Reading a nanobody interface on an MGMT family protein

The surface this nanobody covers on its target, an MGMT family protein from the Bacteroidota/Chlorobiota group, is built from helices and their adjoining loops. It presents aromatic rings and a methionine among polar and charged side chains.

Target sequence: MENTGKQQGKSSPKFFREENFFDRVYELVGQIPFGMVSTYGSIAKALGAASSSRMVGYALTCAAGTDIPCHRVVNRFGALTGRLHFGNPNLMRQLLEAEGITFRPDGTVDMEKHLYDFLKAKKLPR

Starting nanobody: EVQLVESGGGLVQPGGSLTLSCAASGFTFSDYDMAWYRQAPGKKRELVAAIISEGLPGYMDSVKGRFTISRDNAKNSVYLQMNSLRAEDTAVYYCARPDGPDTDDASWGQGTLVTVSS

Predicted complex (target, then binder):
């Protein structure tokens, strides 16, 4: 993994301890905008660990009930497979609907409208 | 039949170390993610650490830097090395084969008690 080339900041010691995969998941999930979703696989790929989408899922079970927007992470089909970790199985969907997320009749997120891609992210939609 | 047999629990002083082991049988071990959970008195069972079939580990913040999960697919075993133990680590520790991160279902072992007390 290459650095960004601007380690200037301040002291820039080794505070980027790459050992904790969970913390890196939380950082990326926090970047998902209001009204959008991402997937376990997309997060894993963005972290350089494309084969590790299941570990992303484990990380997010730990973050339910925190300020991390875990409700914005769905599976590759848009299914709310993590909903049971919110304590109330309806809460995940309610949070997404409150953000304007729309669903297909089968209960999956309309991914064509709401999918956020970390690698293609733009500041404004066209 | 899935069987998971934990061992290695016991009484230890604060700051001490223990290694938990879990011997698995009845399934193709190398195909499955494995995890350690714990349940303290009066608390819900909580994830401690997980290791996916590809070998990547993940840890809860409360144990990060102190615990290490590992697996040996040749021995059908998963381990939890626990260092710098604290009173709040006192719990029954369970080996689990989760059905995946997306469900609450798992196959569970019987549990092994870890008591951290002076």
């Amino acid at each position: 993994m290459e650095n960004t080339g601007k380690q200037q900041g301040k002291s820039s010691p080794k505070f980027f301890r790459e050992e904790n995969f969970f913390d890196r998941v939380y950082e990326l999930v926090g970047q998902i905008p209001f009204g959008m979703v991402s997937t376990y696989g997309s997060i894993a790929k963005a972290l350089g660990a494309a084969s590790s989408s299941r570990m992303v899922g484990y990380a997010l079970t730990c973050a339910a009930g925190t300020d991390i927007p875990c409700h914005r992470v769905v599976n590759r089909f848009g299914a709310l497979t993590g909903r049971l970790h919110f304590g109330n199985p309806n809460l995940m969907r309610q949070l997404l609907e409150a953000e304007g997320i729309t669903f297909r009749p089968d209960g999956t997120v309309d991914m064509e409208k709401h999918l956020y891609d970390f690698l293609k992210a733009k500041k404004l939609p066209r | 039949e899935v069987q998971l047999v934990e061992s290695g629990g016991g009484l230890v002083q604060p700051g001490g170390s223990l290694t938990l082991s879990c011997a698995a049988s009845g399934f193709t071990f190398s195909d499955y993610d494995m995890a350690w959970y714990r349940q303290a008195p009066g608390k819900k069972r909580e994830l401690v650490a997980a290791i996916i079939s590809e070998g990547l580990p993940g840890y809860m913040d409360s144990v990060k830097g102190r615990f290490t999960i590992s697996r040996d697919n040749a021995k059908n075993s998963v381990y939890l090395q626990m260092n710098s133990l604290r009173a709040e680590d006192t719990a029954v520790y369970y080996c689990a084969r989760p059905d995946g991160p997306d469900t609450d279902d798992a196959s569970w072992g019987q549990g092994t008690l870890v008591t951290v007390s002076s």

Numbering is sequential along each chain and follows no antibody scheme. All structures here are modeled, and every effect on binding is an estimate that no experiment has tested.

At the start, Ala50 and Ile52 in the binder's CDR2 loop rest against target Met55, and Leu56 against target Phe21. In CDR3, Pro98 meets target Tyr58 and Pro101 meets target Gly57. Framework Lys64 forms a salt bridge with target Asp23. Each step makes substitutions in the incumbent, the best design so far, and only an improvement is carried forward.

Taken on its own, G58T in CDR2 is predicted to disfavor binding strongly. Binder Gly58 only grazes target Phe22, yet with threonine the complex has no reliable pose. Glycine may be needed for its small size or its backbone freedom.

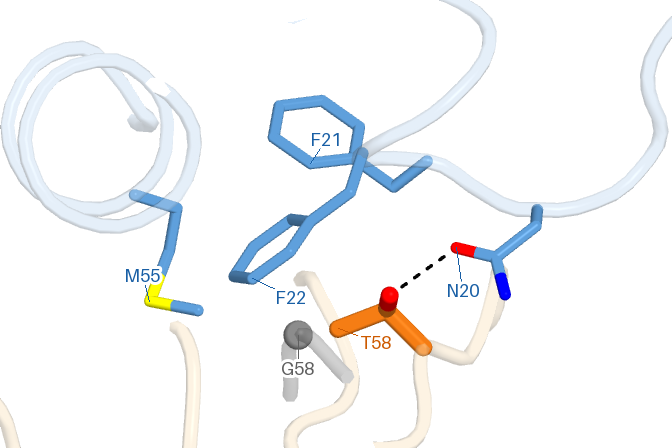
G58T is shown near target Asn20, Phe21, Phe22 and Met55, with the old side chain gray, the new one orange and target residues blue. The close-ups each come from a single predicted structure, whose polar contacts are dashed; only those that persist from model to model count as bonds in the text.

For D33E/T103N, the computed verdict is severely detrimental. Neither Asp33 in CDR1 nor Thr103 in CDR3 holds a steady target contact, and the variant cannot be placed with confidence. The contacts do not explain the loss, and neither substitution can be singled out.

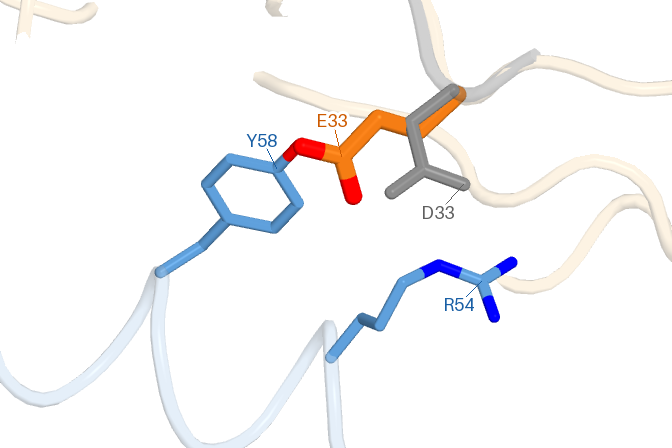
D33E is shown near target Arg54 and Tyr58, with the variant laid onto the earlier pose.

The G58I variant is expected to associate with the target far less readily than the incumbent. The light touch on target Phe22 again gives way to an uncertain pose. Isoleucine branches like threonine but lacks its hydroxyl, which suggests a problem of shape more than polarity.

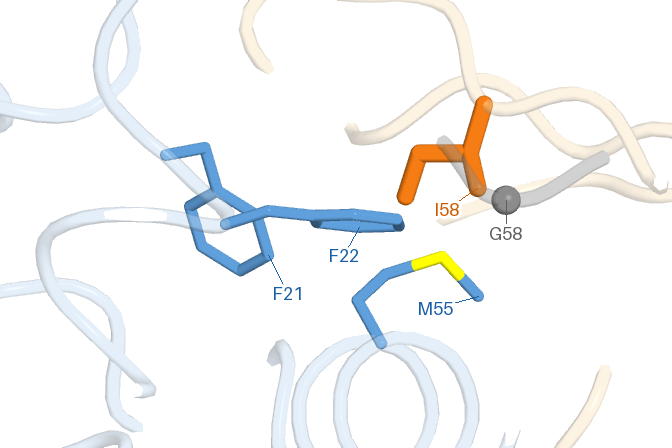
G58I is shown with target Phe21, Phe22 and Met55.

The binder with E54D/P101V is predicted to match the incumbent, so the pair is not kept. In CDR2, the shorter Asp54 loses a marginal contact with target Ser51. Val101 gives up the proline's packing on target Gly57 and merely brushes target Ser53 and Arg54, apparently at little net cost.

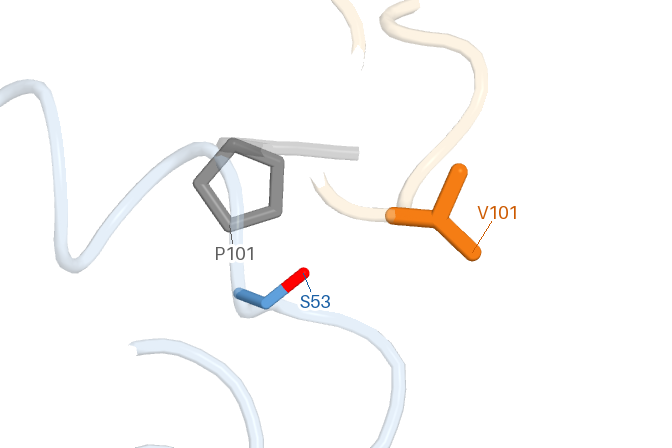
P101V is shown near target Ser53, with the old binder laid onto the new pose.

By itself, D33G appears to disfavor binding in the model. The aspartate has no steady partner on the target, but removing its side chain leaves no dependable pose. It may help shape the binder's loops, although the contacts cannot establish that.

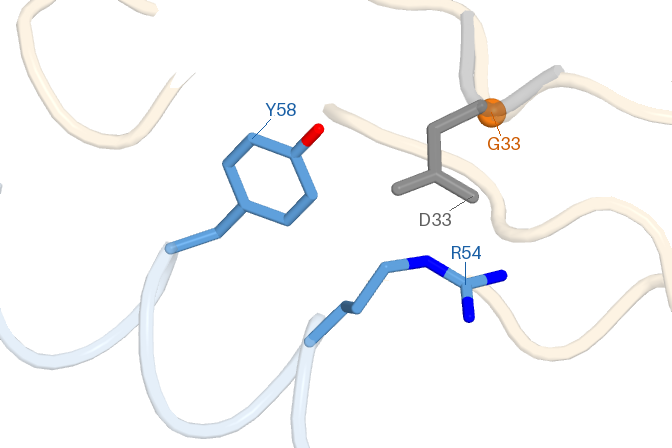
D33G is shown near target Arg54 and Tyr58, with the variant laid onto the earlier pose.

The predicted verdict on D33Y is severely detrimental. Replacing the small acid with an aromatic ring again leaves the complex unsettled. Since both removing and enlarging the side chain hurt, the position seems to favor aspartate's particular size and chemistry.

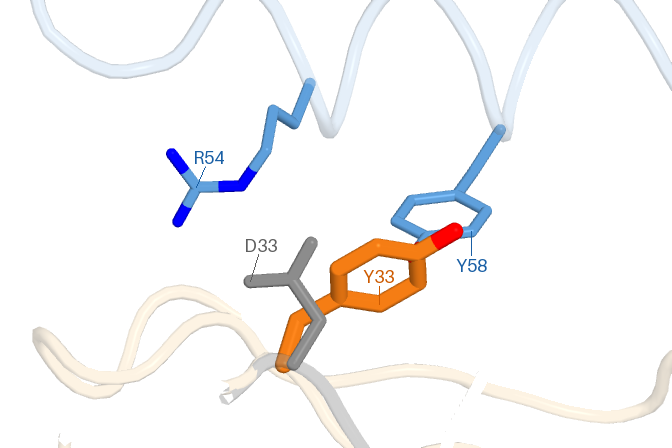
D33Y is shown on the earlier pose, beside target Arg54 and Tyr58.

The A50I variant is modeled to associate about as readily as the incumbent, which stays. Binder Ala50 touches target Met55, while isoleucine also reaches target Phe21 and Phe22. This hydrophobic patch evidently accepts a larger side chain, but extra contact need not bring extra predicted affinity.

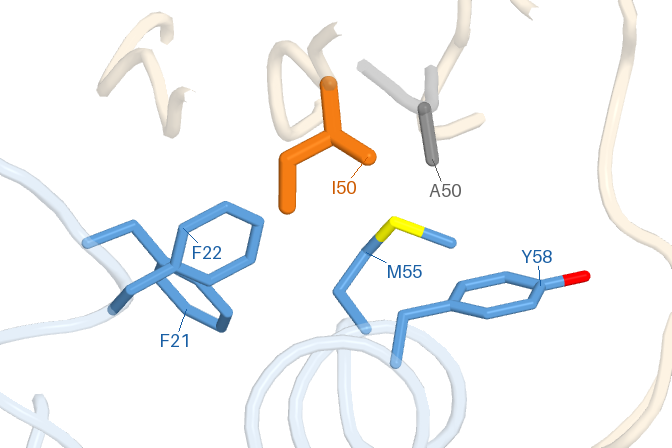
A50I is shown with target Phe21, Phe22, Met55 and Tyr58.

The binder with G58F is predicted to underperform the incumbent by a wide margin. Where glycine skims target Phe22, phenylalanine yields no trustworthy pose. An aromatic neighbor is presumably of little use if the new ring has no room.

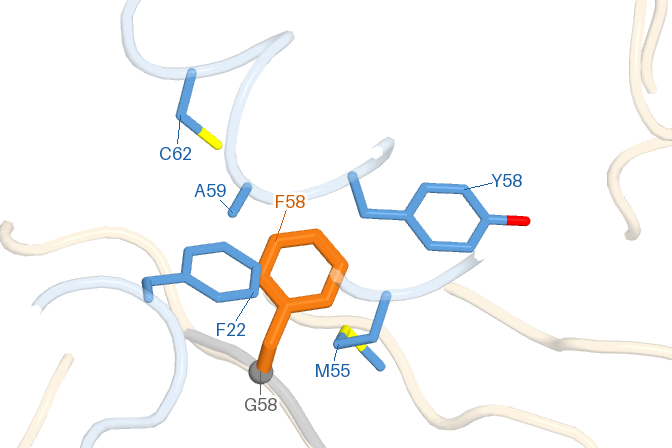
G58F is shown on the earlier pose, among target Phe22, Met55, Tyr58, Ala59 and Cys62.

Taken alone, P101Q appears binding-neutral in the model and is not kept. Glutamine trades the proline's contact with target Gly57 for packing against target Tyr40 and Arg54. The position seems tolerant, with one set of contacts able to stand in for another.

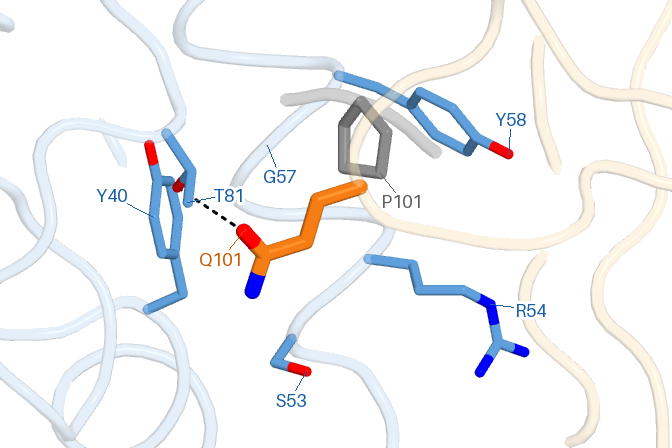
P101Q is shown with target Tyr40, Ser53, Arg54, Gly57, Tyr58 and Thr81.

For I52V/P57A, both in CDR2, the computed verdict is inconsequential. The smaller Val52 keeps target Met55 but loses target Ser52. Ala57 lightly touches target Asn20, Phe21 and Met55, where proline grazes only Phe21. These small changes may offset each other, and the starting design remains the incumbent.

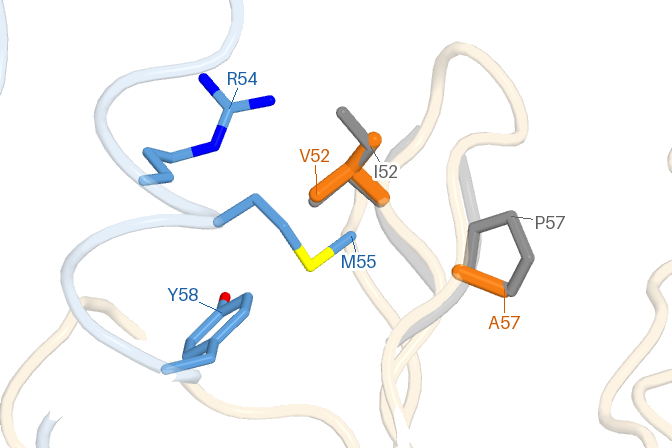
I52V/P57A is shown near target Arg54, Met55 and Tyr58, with the old binder laid onto the new pose.

The P57T variant is predicted to associate more readily than the incumbent and takes its place. Thr57 itself adds only a glancing contact with target Met55 to the one with Phe21. Elsewhere, binder Tyr59 gains packing against target Asn20, while binder Met60 leaves target Cys62. The benefit may come from a resettling of this segment. Removing proline may not be enough, since alanine, paired with I52V, brings no gain.

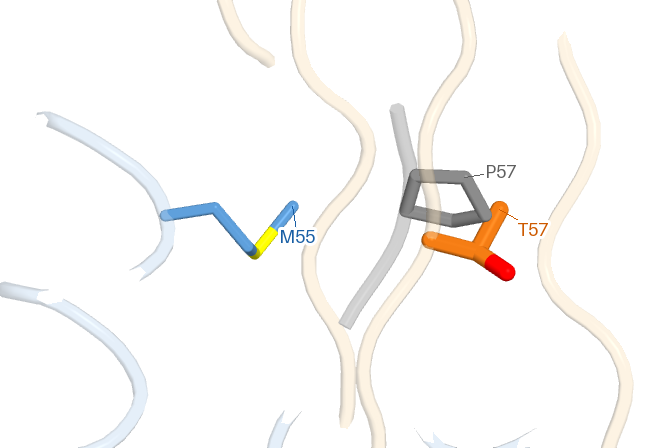
P57T is shown beside target Met55.

The binder with I51Q/G58N is expected to underperform the incumbent, which now carries Thr57. Gln51 loses the isoleucine's faint contact with target Met55. Asn58 packs against target Asn20 and Phe22, which glycine only brushes, and hydrogen bonds to the Phe22 backbone. Other gains include a salt bridge from binder Asp99 to target Arg54, but binder Leu47, Ile52 and Tyr59 lose target Cys62, Ser52 and Asn20, respectively. The rearrangement seems to cost more than it returns, and either substitution could be responsible.

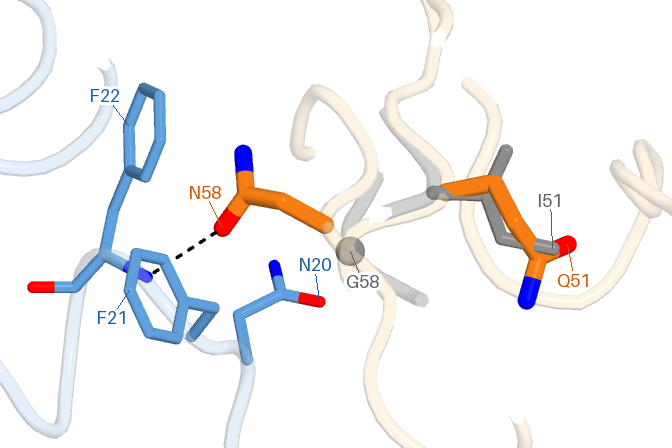
I51Q/G58N is shown near target Asn20, Phe21 and Phe22, with the old binder laid onto the new pose.

On its own, E54S is predicted to disfavor binding strongly. In this incumbent, binder Glu54 forms a salt bridge with target Arg54. Serine, short and uncharged, holds no steady contact, and binder Pro101 also loses target Gly57. The earlier neutral pair containing E54D retains the acid, so negative charge may be what matters, though that step starts from a design without this bridge.

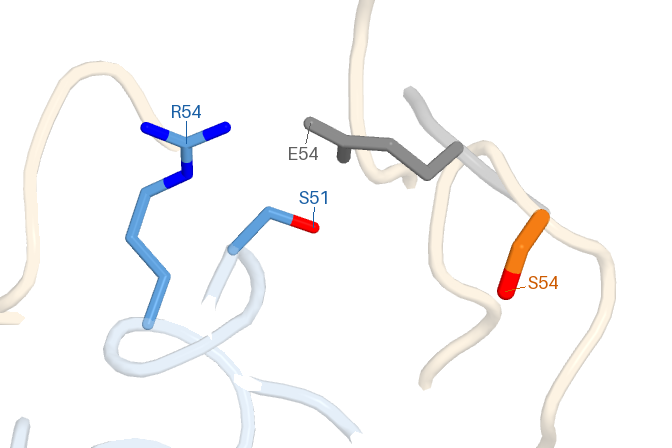
E54S is shown with target Ser51 and Arg54.

The modeled verdict on D104E, in CDR3, is detrimental. Asp104 has no steady target contact, whereas the longer glutamate just reaches target Tyr58 and His85. Binder Pro101 meanwhile comes away from target Gly57, suggesting that the added reach disturbs the loop's seating.

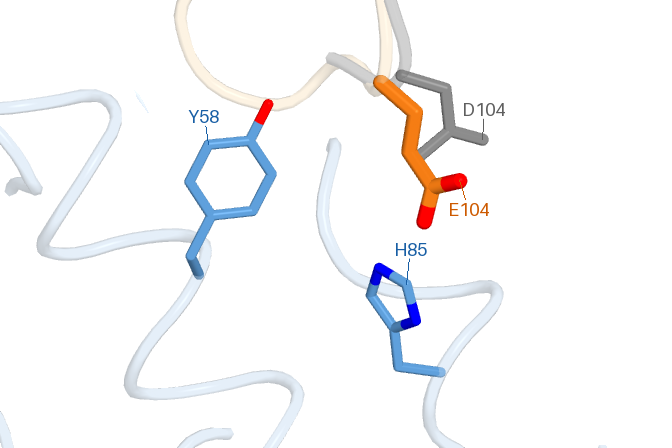
D104E is shown near target Tyr58 and His85, with the old binder laid onto the new pose.

The L56N variant is predicted to associate less readily than the incumbent. Binder Leu56 lies against target Phe21 and Met55, while asparagine only skims target Ser52 and Met55. Binder Tyr59 also loses target Asn20. A polar amide is probably a poor replacement for leucine on this greasy patch, despite its similar size.

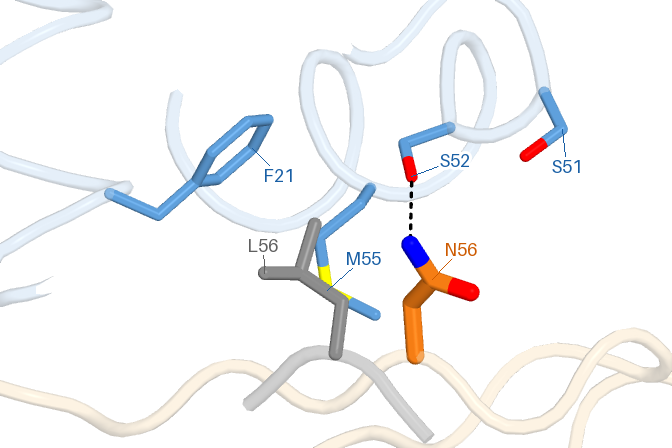
L56N is shown with target Phe21, Ser51, Ser52 and Met55.

The binder with A106I is predicted to outbind the incumbent and replaces it. Neither side chain at this CDR3 position makes steady contact with the target. However, binder Asp102 gains hydrogen bonds to target Tyr40 and His85, and binder Ile52 gains packing against target Tyr58. The effect is presumably indirect, with the larger side chain helping to position the loop.

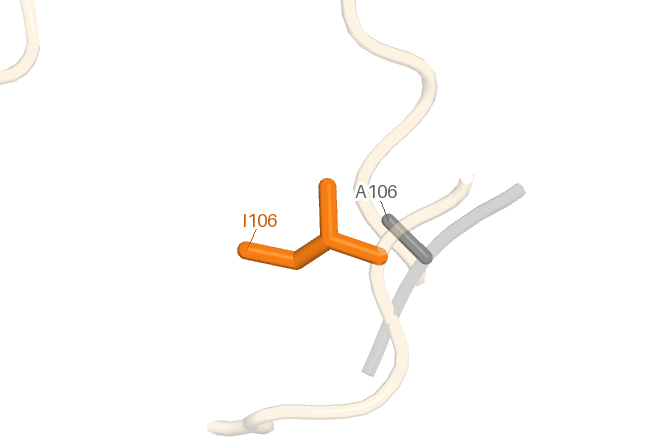
A106I is shown with no target residue close enough to be drawn.

Taken together, the substitutions D102Y/D105N appear to favor binding in the model, and they join P57T and A106I in the incumbent. Binder Asp102 hydrogen bonds to target Tyr40, Thr81 and His85 and rests against Thr81 and Gly82. Tyrosine instead packs against target Tyr40, Gly57 and Thr81. Binder position 105 has no steady contact before or after. A broad ring may suit this surface better than a carboxylate that must shed water, but both substitutions remove a negative charge and neither is tested alone.

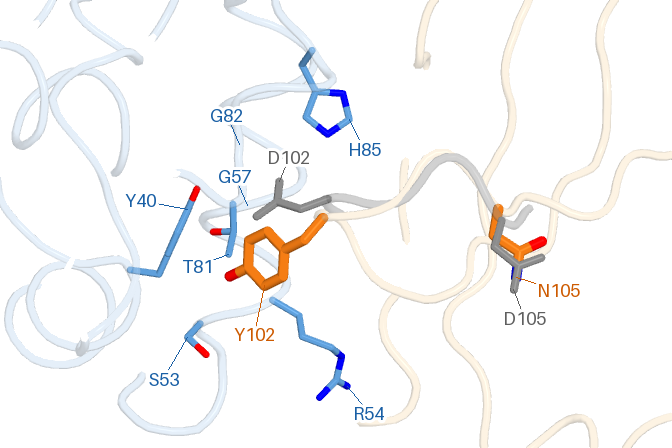
D102Y/D105N is shown with target Tyr40, Ser53, Arg54, Gly57, Thr81, Gly82 and His85.

For S53T, in CDR2, the computed verdict is inconsequential, and serine stays. Both side chains hydrogen bond to target Arg54, so threonine's extra methyl group seems neither to help nor to interfere.

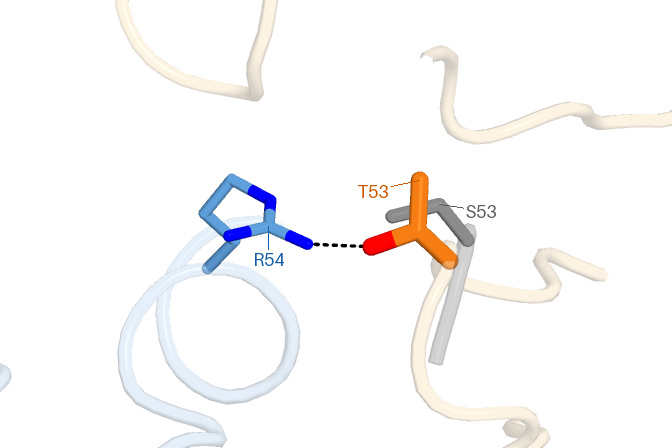
S53T is shown beside target Arg54.

The best design overall carries P57T/D102Y/D105N/A106I. It is predicted to bind far better than the starting nanobody, with a confidently modeled interface.

Final nanobody: EVQLVESGGGLVQPGGSLTLSCAASGFTFSDYDMAWYRQAPGKKRELVAAIISEGLTGYMDSVKGRFTISRDNAKNSVYLQMNSLRAEDTAVYYCARPDGPYTDNISWGQGTLVTVSS

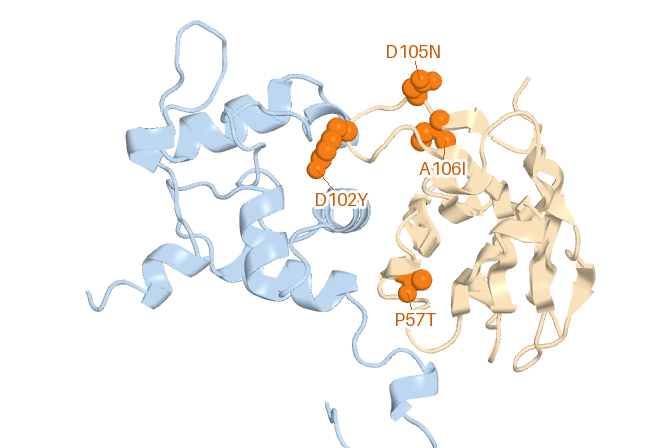
The final complex is shown with the target pale blue, the binder pale orange and side chains that differ from the start as orange spheres.

The predictions favor a binder that covers target Phe21, Phe22, Met55 and Tyr58 with nonpolar side chains, supplied here by Leu47, Ala50, Ile52, Leu56 and Pro98. Around target Arg54 they favor acids and a hydroxyl: binder Asp33 and Glu54 form salt bridges with it in the final model, and Ser53 adds a hydrogen bond. At one edge, binder Tyr59 and Lys64 engage target Asn20 and Asp23. In CDR3, the favored combination lays Tyr102 against target Tyr40, Gly57 and Thr81, accompanied by Asn105. Binder Thr57 and Ile106 are also preferred, probably for how they set the loops.

Binder positions 50, 53 and 101 tolerate the alternatives tried, without predicted gain. The predictions argue against adding a side chain at binder Gly58, replacing Asp33, removing the charge of Glu54, making Leu56 polar or lengthening Asp104. They favor new contacts only where the nonpolar packing and the acids facing target Arg54 stay in place.